Scientist: The target is a bacterial acylphosphatase: MVARHIIFSGTVQGVGFRFTAHRMAARHQLTGYVRNLSDGTVEMLAQGSAGDIEDCIRDIQQSLIGHIREIKTEEAPPNPRYADFRITF

The starting binder is this nanobody, numbered sequentially along its chain: EVQLVESGGGLVKPGGSLRLSCAASGFTVGTDNMAWFRQAPGKEREFVSAIFWNGGTKYADSVKGRFTISRDNAKNSLYLQMNSLRAEDTAVYYCAALVLITPSSTSSKYRMYWGQGTLVTVSS

In silico complex, binder last:
């Protein structure tokens, strides 16, 4: 089990991004959260296998092609308190 | 450095065909998501077609059945075959790629790159 902290930049707020990310994370049995940040980006913390996290990011790119200008990921410490994947604020 | 260079635009009559090419450098075509967008005068840039890392494709409704996206990994190039062209297809066409620019086991970064565009004019 690994965790990734992911920032999506572009026209990513107000386009159903968080709903899409939630659906894709659930499909890959990831835990964590997704939320809008005040700078206009979307933050995602995803926990699971490294392969499932990568597949989730690829599915998001595919669903939201044209909205994403940049994706940054960083390794993050796993937090077992995340038992599901949620849209948060 | 990543670069995308479009070619193949021109003037064509309604009902005609054109094939656009996009030569890529600084990354390998076939490992990243690539797309065509277009921008008509006075309009916002709009999605035309995409080809994904897994070979899947997507088309805007306005071009579905008339346009075909493809890639040639040996030539490091993306193509758009445009058939049954209409006046409303007149636009500058842009090649785009969402490219992995900093691969790492602990961090990574993808960035969208755009070509300079190639003009397609559909007129009698």
């Amino acid at each position: 089990m690994v965790a990734r902290h992911i920032i999506f930049s572009g026209t990513v707020q107000g386009v159903g991004f968080r709903f899409t990310a939630h659906r894709m994370a659930a499909r890959h049995q990831l835990t964590g959260y997704v939320r809008n940040l005040s700078d206009g980006t979307v933050e995602m913390l995803a926990q699971g296998s490294a392969g499932d996290i990568e597949d989730c990011i690829r599915d998001i790119q595919q669903s939201l092609i044209g909205h994403i200008r940049e994706i940054k990921t960083e390794e993050a410490p796993p937090n077992p308190r995340y038992a599901d994947f949620r849209i948060t604020f | 450095e990543v670069q995308l260079v479009e070619s193949g635009g021109g003037l064509v009559k309604p009902g005609g065909s054109l094939r656009l090419s996009c030569a890529a450098s600084g990354f390998t075509v076939g490992t990243d998501n690539m797309a065509w967008f277009r921008q008509a005068p006075g309009k916002e840039r709009e999605f035309v077609s995409a080809i994904f890392w897994n070979g899947g494709t997507k088309y805007a409704d306005s071009v579905k059945g008339r346009f075909t996206i493809s890639r040639d990994n040996a030539k490091n190039s993306l193509y758009l075959q445009m058939n049954s062209l209409r006046a409303e297809d007149t636009a500058v066409y842009y090649c785009a790629a969402l490219v992995l620019i900093t691969p790492s086991s602990t961090s990574s970064k993808y960035r969208m790159y755009w070509g300079q565009g190639t003009l397609v004019t559909v007129s009698s």

All structures and outcomes here are computed predictions rather than measurements, so real binding may differ.

Would you keep the binder's L98→Y variant or drop it?

Colleague: Either way; predicted binding doesn't shift. L98, in CDR3, rests against target Q61 and I68. Tyrosine keeps both, reaches I65 and hydrogen-bonds to the I68 backbone. Other contacts come and go, including the loss of binder F52's packing on target I65. With no net benefit, leucine stays.

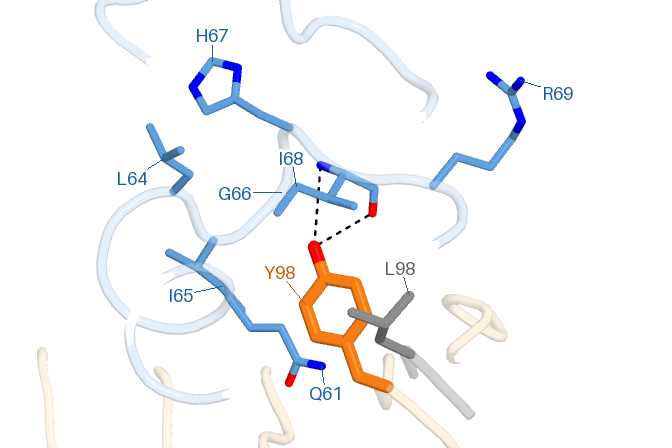
L98→Y near target Q61, I65 and I68, with the old side chain gray, the new one orange and target residues blue. In every panel, a dashed line is a polar contact in that particular model; the text goes by what most predictions agree on, which may be fewer bonds.

Scientist: Characterise the binding outcome of K58→I.

Colleague: Severely impaired binding is predicted. This CDR2 lysine skims target Q62, S63 and I65, while isoleucine grazes only Q62. Binder F52 leaves target I65, but that happens harmlessly with L98→Y too. More likely, this end of the target helix suits a long, polar side chain better than a branched, greasy one.

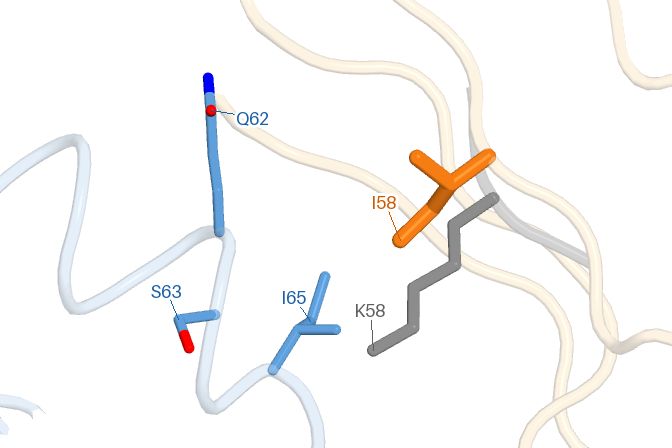
K58→I beside target Q62, S63 and I65.

Scientist: Which direction does binding move with W53→Y?

Colleague: Nowhere; the prediction stays flat. Either ring at this CDR2 position lies against target R58, so the smaller aromatic seems sufficient. Binder F52 again loses target I65 without evident cost.

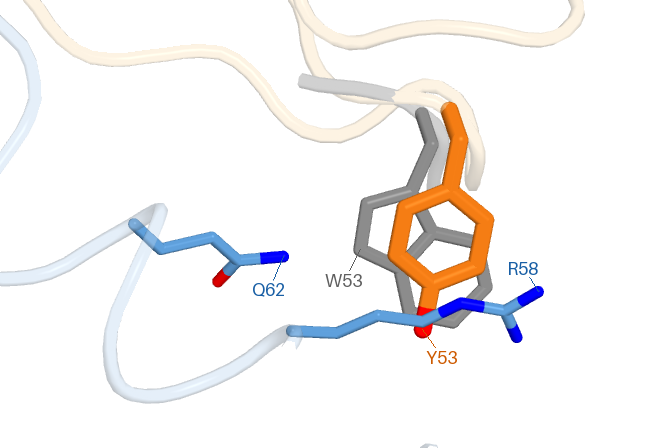
W53→Y with target R58 and Q62.

Scientist: Explain how M112→Y changes binding to the target.

Colleague: It sharply erodes predicted binding. M112, in CDR3, packs against target R69 and pairs with its backbone. Tyrosine retains both interactions and adds target I68, so the contacts don't explain the drop. Perhaps a rigid ring fits less comfortably than flexible methionine.

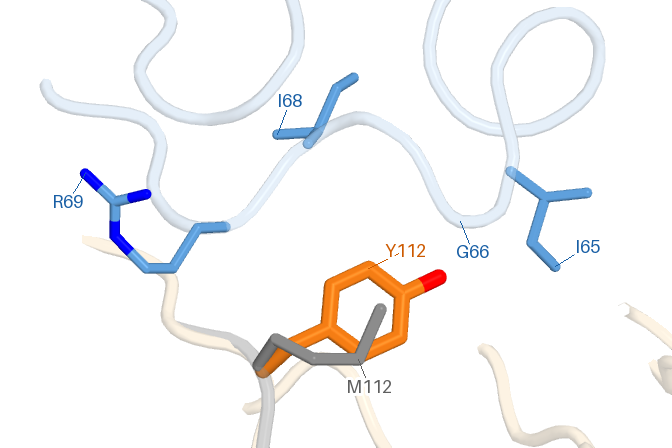
M112→Y among target I65, G66, I68 and R69.

Scientist: Consider S107→K. Does it raise, lower, or preserve binding?

Colleague: It is expected to preserve it. S107, in CDR3, leans on target E74, and lysine adds a salt bridge to that same glutamate. The charges suit each other, but water may compete well enough to cancel the gain.

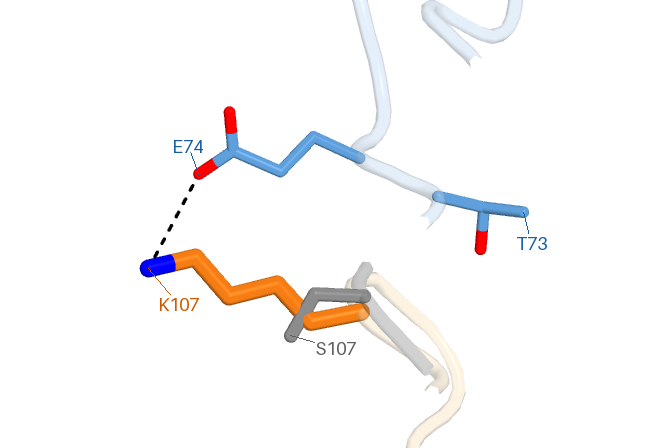
S107→K next to target T73 and E74.

Scientist: If we swap in G30→S, does the binder hold onto the target any differently?

Colleague: Not really; the modelled hold is about the same. Neither glycine nor serine at this CDR1 position makes lasting contact with the target. The starting sequence remains the best design so far.

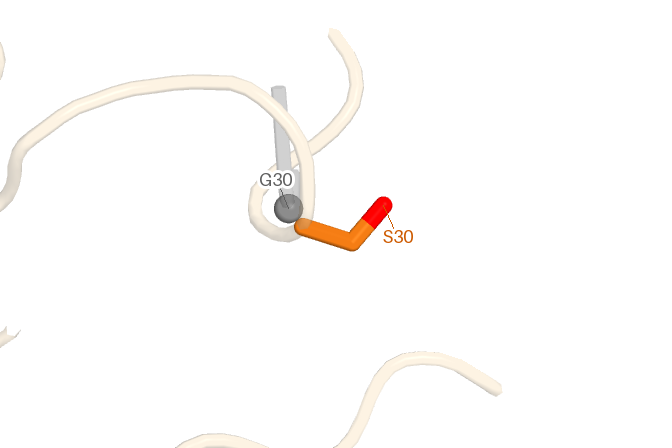
G30→S, with no target residue near enough to show.

Scientist: Would you keep the T102→I variant or drop it?

Colleague: Keep it; predicted binding improves, making this the best design so far. Neither residue at this CDR3 position steadily touches the target, and binder F52 loses target I65, so the contacts offer no explanation. Replacing a hydroxyl with hydrocarbon might help the loop settle, but that is conjecture.

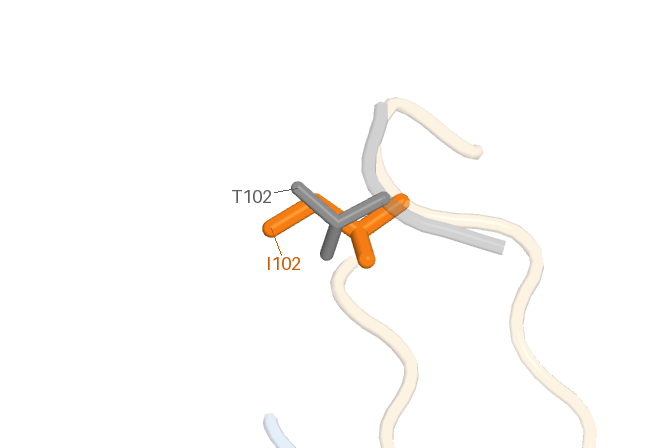
T102→I, with no target residue within drawing range.

Scientist: With I102 in place, characterise the binding outcome of S108→L.

Colleague: Greatly impaired binding, by the prediction. S108, in CDR3, hydrogen-bonds to target T73 through both its backbone and its side chain. Leucine keeps the backbone bonds but has no hydroxyl to offer, and binder L98 also slips off target I68. A small, polar residue seems to suit this close approach to the target strand.

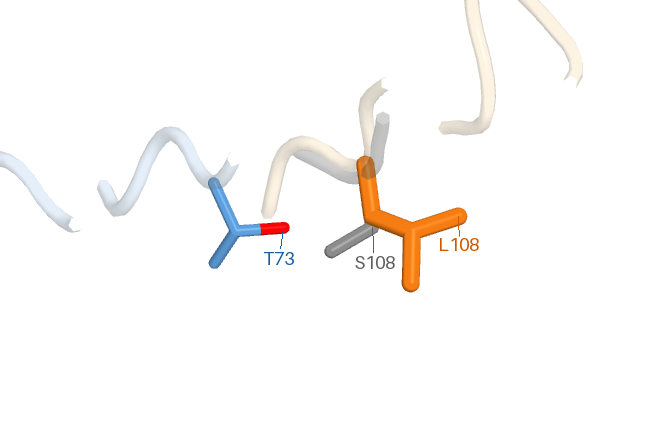
S108→L opposite target T73.

Scientist: Which direction does binding move with T106→V?

Colleague: It stays level in the prediction. T106, in CDR3, packs against target E75 and shares a backbone hydrogen bond with it. The similarly shaped valine loses the packing but keeps the bond, which suggests the backbone pairing matters more here. Threonine stays.

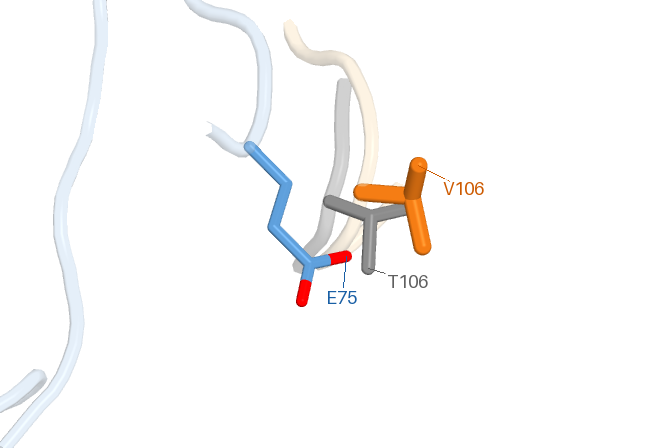
T106→V alongside target E75.

Scientist: Explain briefly how P103→L changes binding.

Colleague: It boosts predicted binding. The CDR3 proline has no persistent target contact, whereas leucine brushes target K72. Binder S107 also gains a hydrogen bond to the target's T73 backbone, and binder Y110 meets target I57. Leucine's own contact is so light that the benefit may come from freeing the loop of proline's constraint. The best design so far now carries T102→I + P103→L.

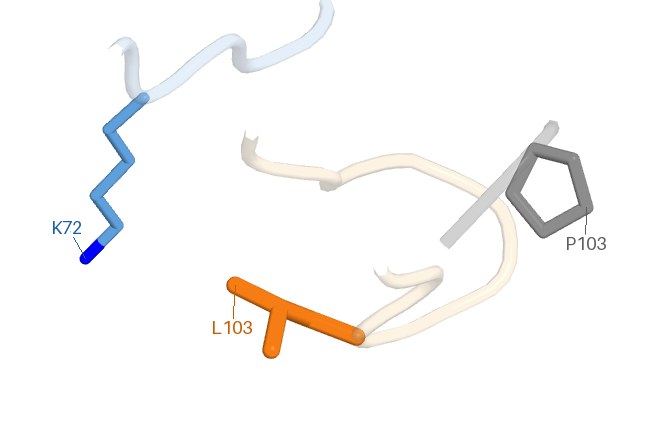
P103→L near target K72, with the old binder overlaid on the new pose.

Scientist: Consider L98→W. Does it raise, lower, or preserve binding?

Colleague: It lowers predicted binding substantially. L98 here rests on target Q61, while tryptophan extends to I68, R69 and I71 as well. Binder L103 settles against target K72, but binder Y110 loses target Q61. Since tyrosine is tolerated in the starting design, the larger double ring may exceed the available room, despite its extra contacts.

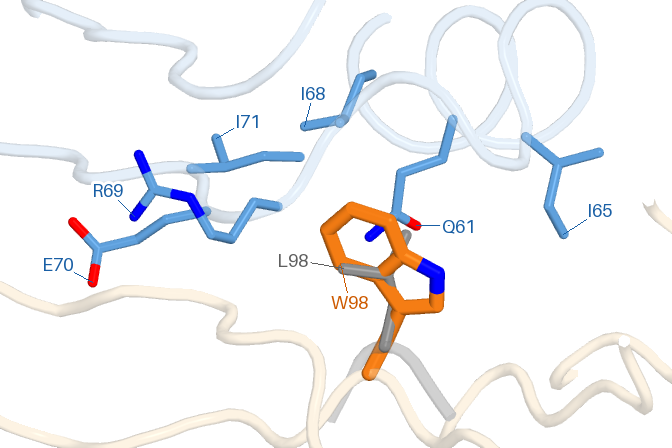
L98→W among target Q61, I68, R69 and I71.

Scientist: If we swap in Y110→E, does the binder hold on any differently?

Colleague: Not really; the expected hold is much as before. Y110, in CDR3, lies against target I57, Q61 and I71. Glutamate gives up that packing but keeps the backbone bond with I71 and hydrogen-bonds to Q61, while binder N54 gains a hydrogen bond to target Q62. The polar gains may offset the loss. Tyrosine stays.

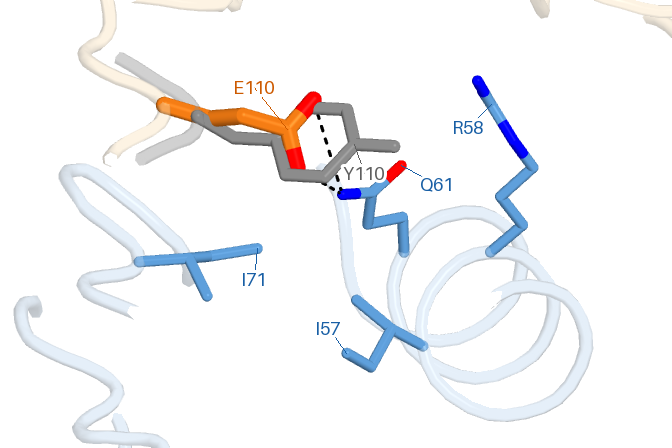
Y110→E with target I57, R58, Q61 and I71.

Scientist: Would you keep the S107→R variant or drop it?

Colleague: Either way; computed binding hardly shifts, so serine stays. Arginine trades serine's hydrogen bond to the target's T73 backbone for packing against E74. As with lysine, placing a positive charge by that glutamate brings no evident advantage.

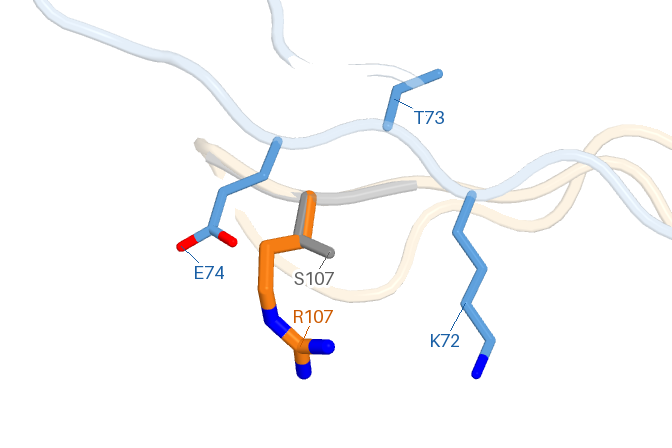
S107→R beside target K72, T73 and E74.

Scientist: Characterise the binding outcome of N33→A.

Colleague: Improved binding is predicted. N33, in CDR1, hydrogen-bonds to target Q61, whereas alanine only grazes Q61 and I65. Binder L98 gains packing against target I65, though binder Y110 loses target I57. A smaller, nonpolar residue may let the helix nestle in, outweighing the lost bond. The best design so far becomes N33→A + T102→I + P103→L.

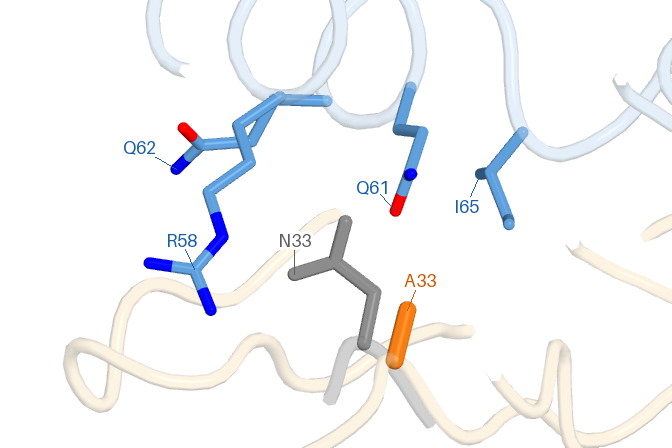
N33→A facing target R58, Q61, Q62 and I65.

Scientist: Which direction does binding move with L103→P?

Colleague: Downward, in the prediction. Restoring proline removes the light touch on target K72, binder S107's bond to the target's T73 backbone, and binder Y110's packing against target Q61. That supports the idea that proline holds CDR3 in a less suitable shape, so leucine stays.

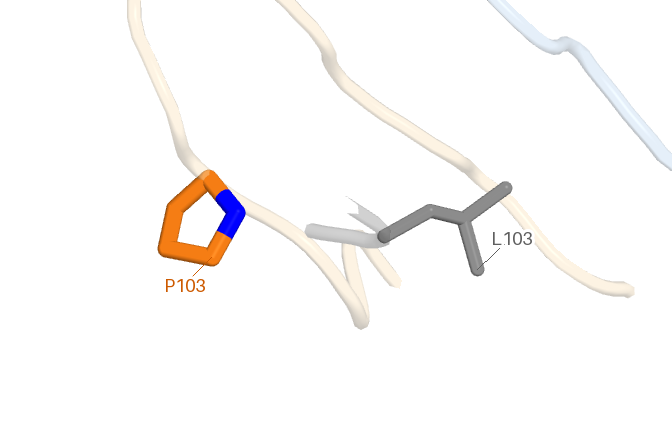
L103→P, with the old binder overlaid on the new pose and no target residue close enough to draw.

Scientist: Explain how W53→R changes binding.

Colleague: It leaves modelled binding as is. Tryptophan lies against target R58 and Q61. Arginine loses that packing and puts a like charge near R58, which looks unfavorable, so the contacts don't account for the tolerance. This position may simply contribute little. Tryptophan is retained.

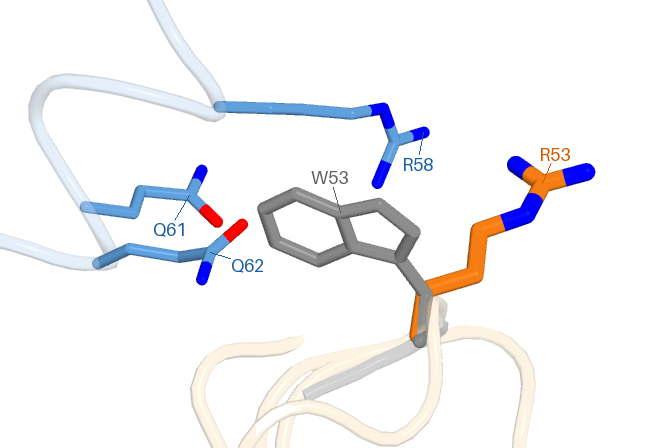
W53→R near target R58, Q61 and Q62.

Scientist: Consider K109→E. Does it raise, lower, or preserve binding?

Colleague: It is predicted to preserve it. K109, in CDR3, rests on target E70 and K72 and forms a salt bridge with E70. Glutamate still touches K72 but brings a like charge near E70. Binder S107 loses its bond to target T73, while binder Y110 regains target I57. With opposite target charges side by side, either sign may be a compromise. Lysine stays.

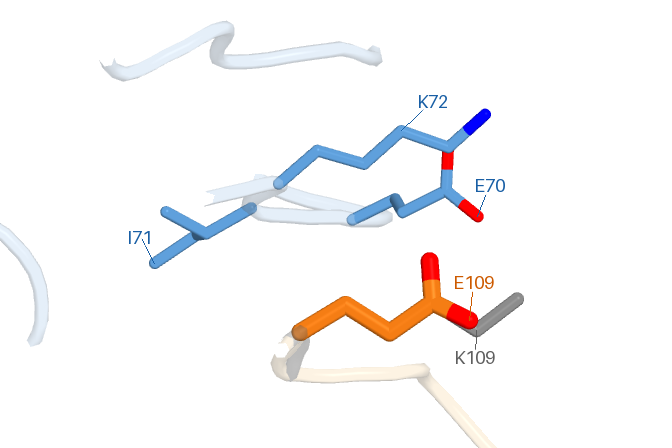
K109→E across from target E70, I71 and K72.

Scientist: If we swap in M112→E, does the binder hold on any differently?

Colleague: Yes, its predicted hold is far weaker. Glutamate keeps the packing and backbone bond with target R69 but forms no salt bridge to it. Binder F47 loses target G66 and binder L98 loses target I65, although binder Y110 picks up target I57. A charge may unsettle this largely nonpolar patch. Given the tyrosine result, both shape and nonpolar character probably count.

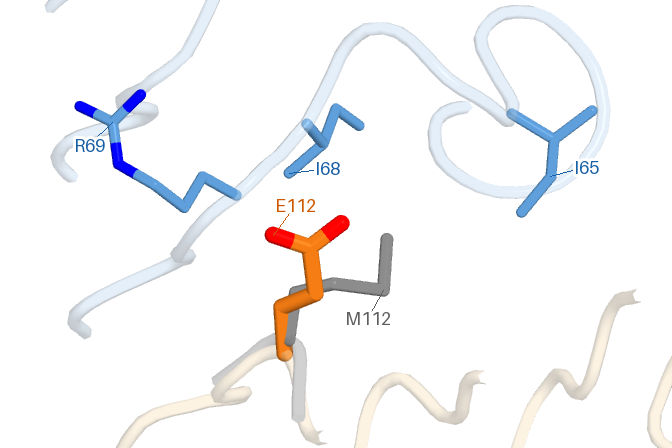
M112→E with target I65, I68 and R69.

Scientist: Which design comes out best overall?

Colleague: The one carrying N33→A + T102→I + P103→L, which has a confidently modelled interface and is predicted to bind far better than the start: EVQLVESGGGLVKPGGSLRLSCAASGFTVGTDAMAWFRQAPGKEREFVSAIFWNGGTKYADSVKGRFTISRDNAKNSLYLQMNSLRAEDTAVYYCAALVLIILSSTSSKYRMYWGQGTLVTVSS

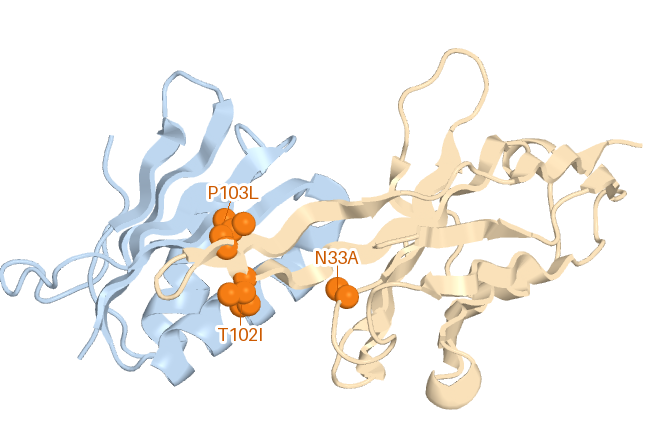
The whole final complex, with the target pale blue, the binder pale orange and side chains that differ from the start as orange spheres.

Scientist: What does this target want from a binder?

Colleague: The predictions favor a CDR3 that runs along the target's strand, with binder T106, S108, Y110 and M112 pairing backbone to backbone with target E75, T73, I71 and R69, respectively. Beside it, binder F37, F47, A50, F52 and L98 form a nonpolar surface around the end of the target helix at I65 and G66.

On the binder, they favor flexible, nonpolar methionine at 112 and a long, polar lysine at 58, which in the final design hydrogen-bonds to the target's S63 backbone. Serine is preferred at 108, perhaps as much for its size as for its hydroxyl, whose bond is not evident in the final design. Position 98 takes leucine or tyrosine, and 33 does better with small alanine. Isoleucine at 102 and leucine at 103 help despite little or no target contact, possibly by shaping the loop.

Binder positions 30, 53, 106, 107, 109 and 110 tolerate the edits tried, and adding a salt bridge at 107 or removing one at 109 makes little predicted difference. What the predictions disfavor is isoleucine at 58, tryptophan at 98, proline at 103, leucine at 108, and tyrosine or glutamate at 112.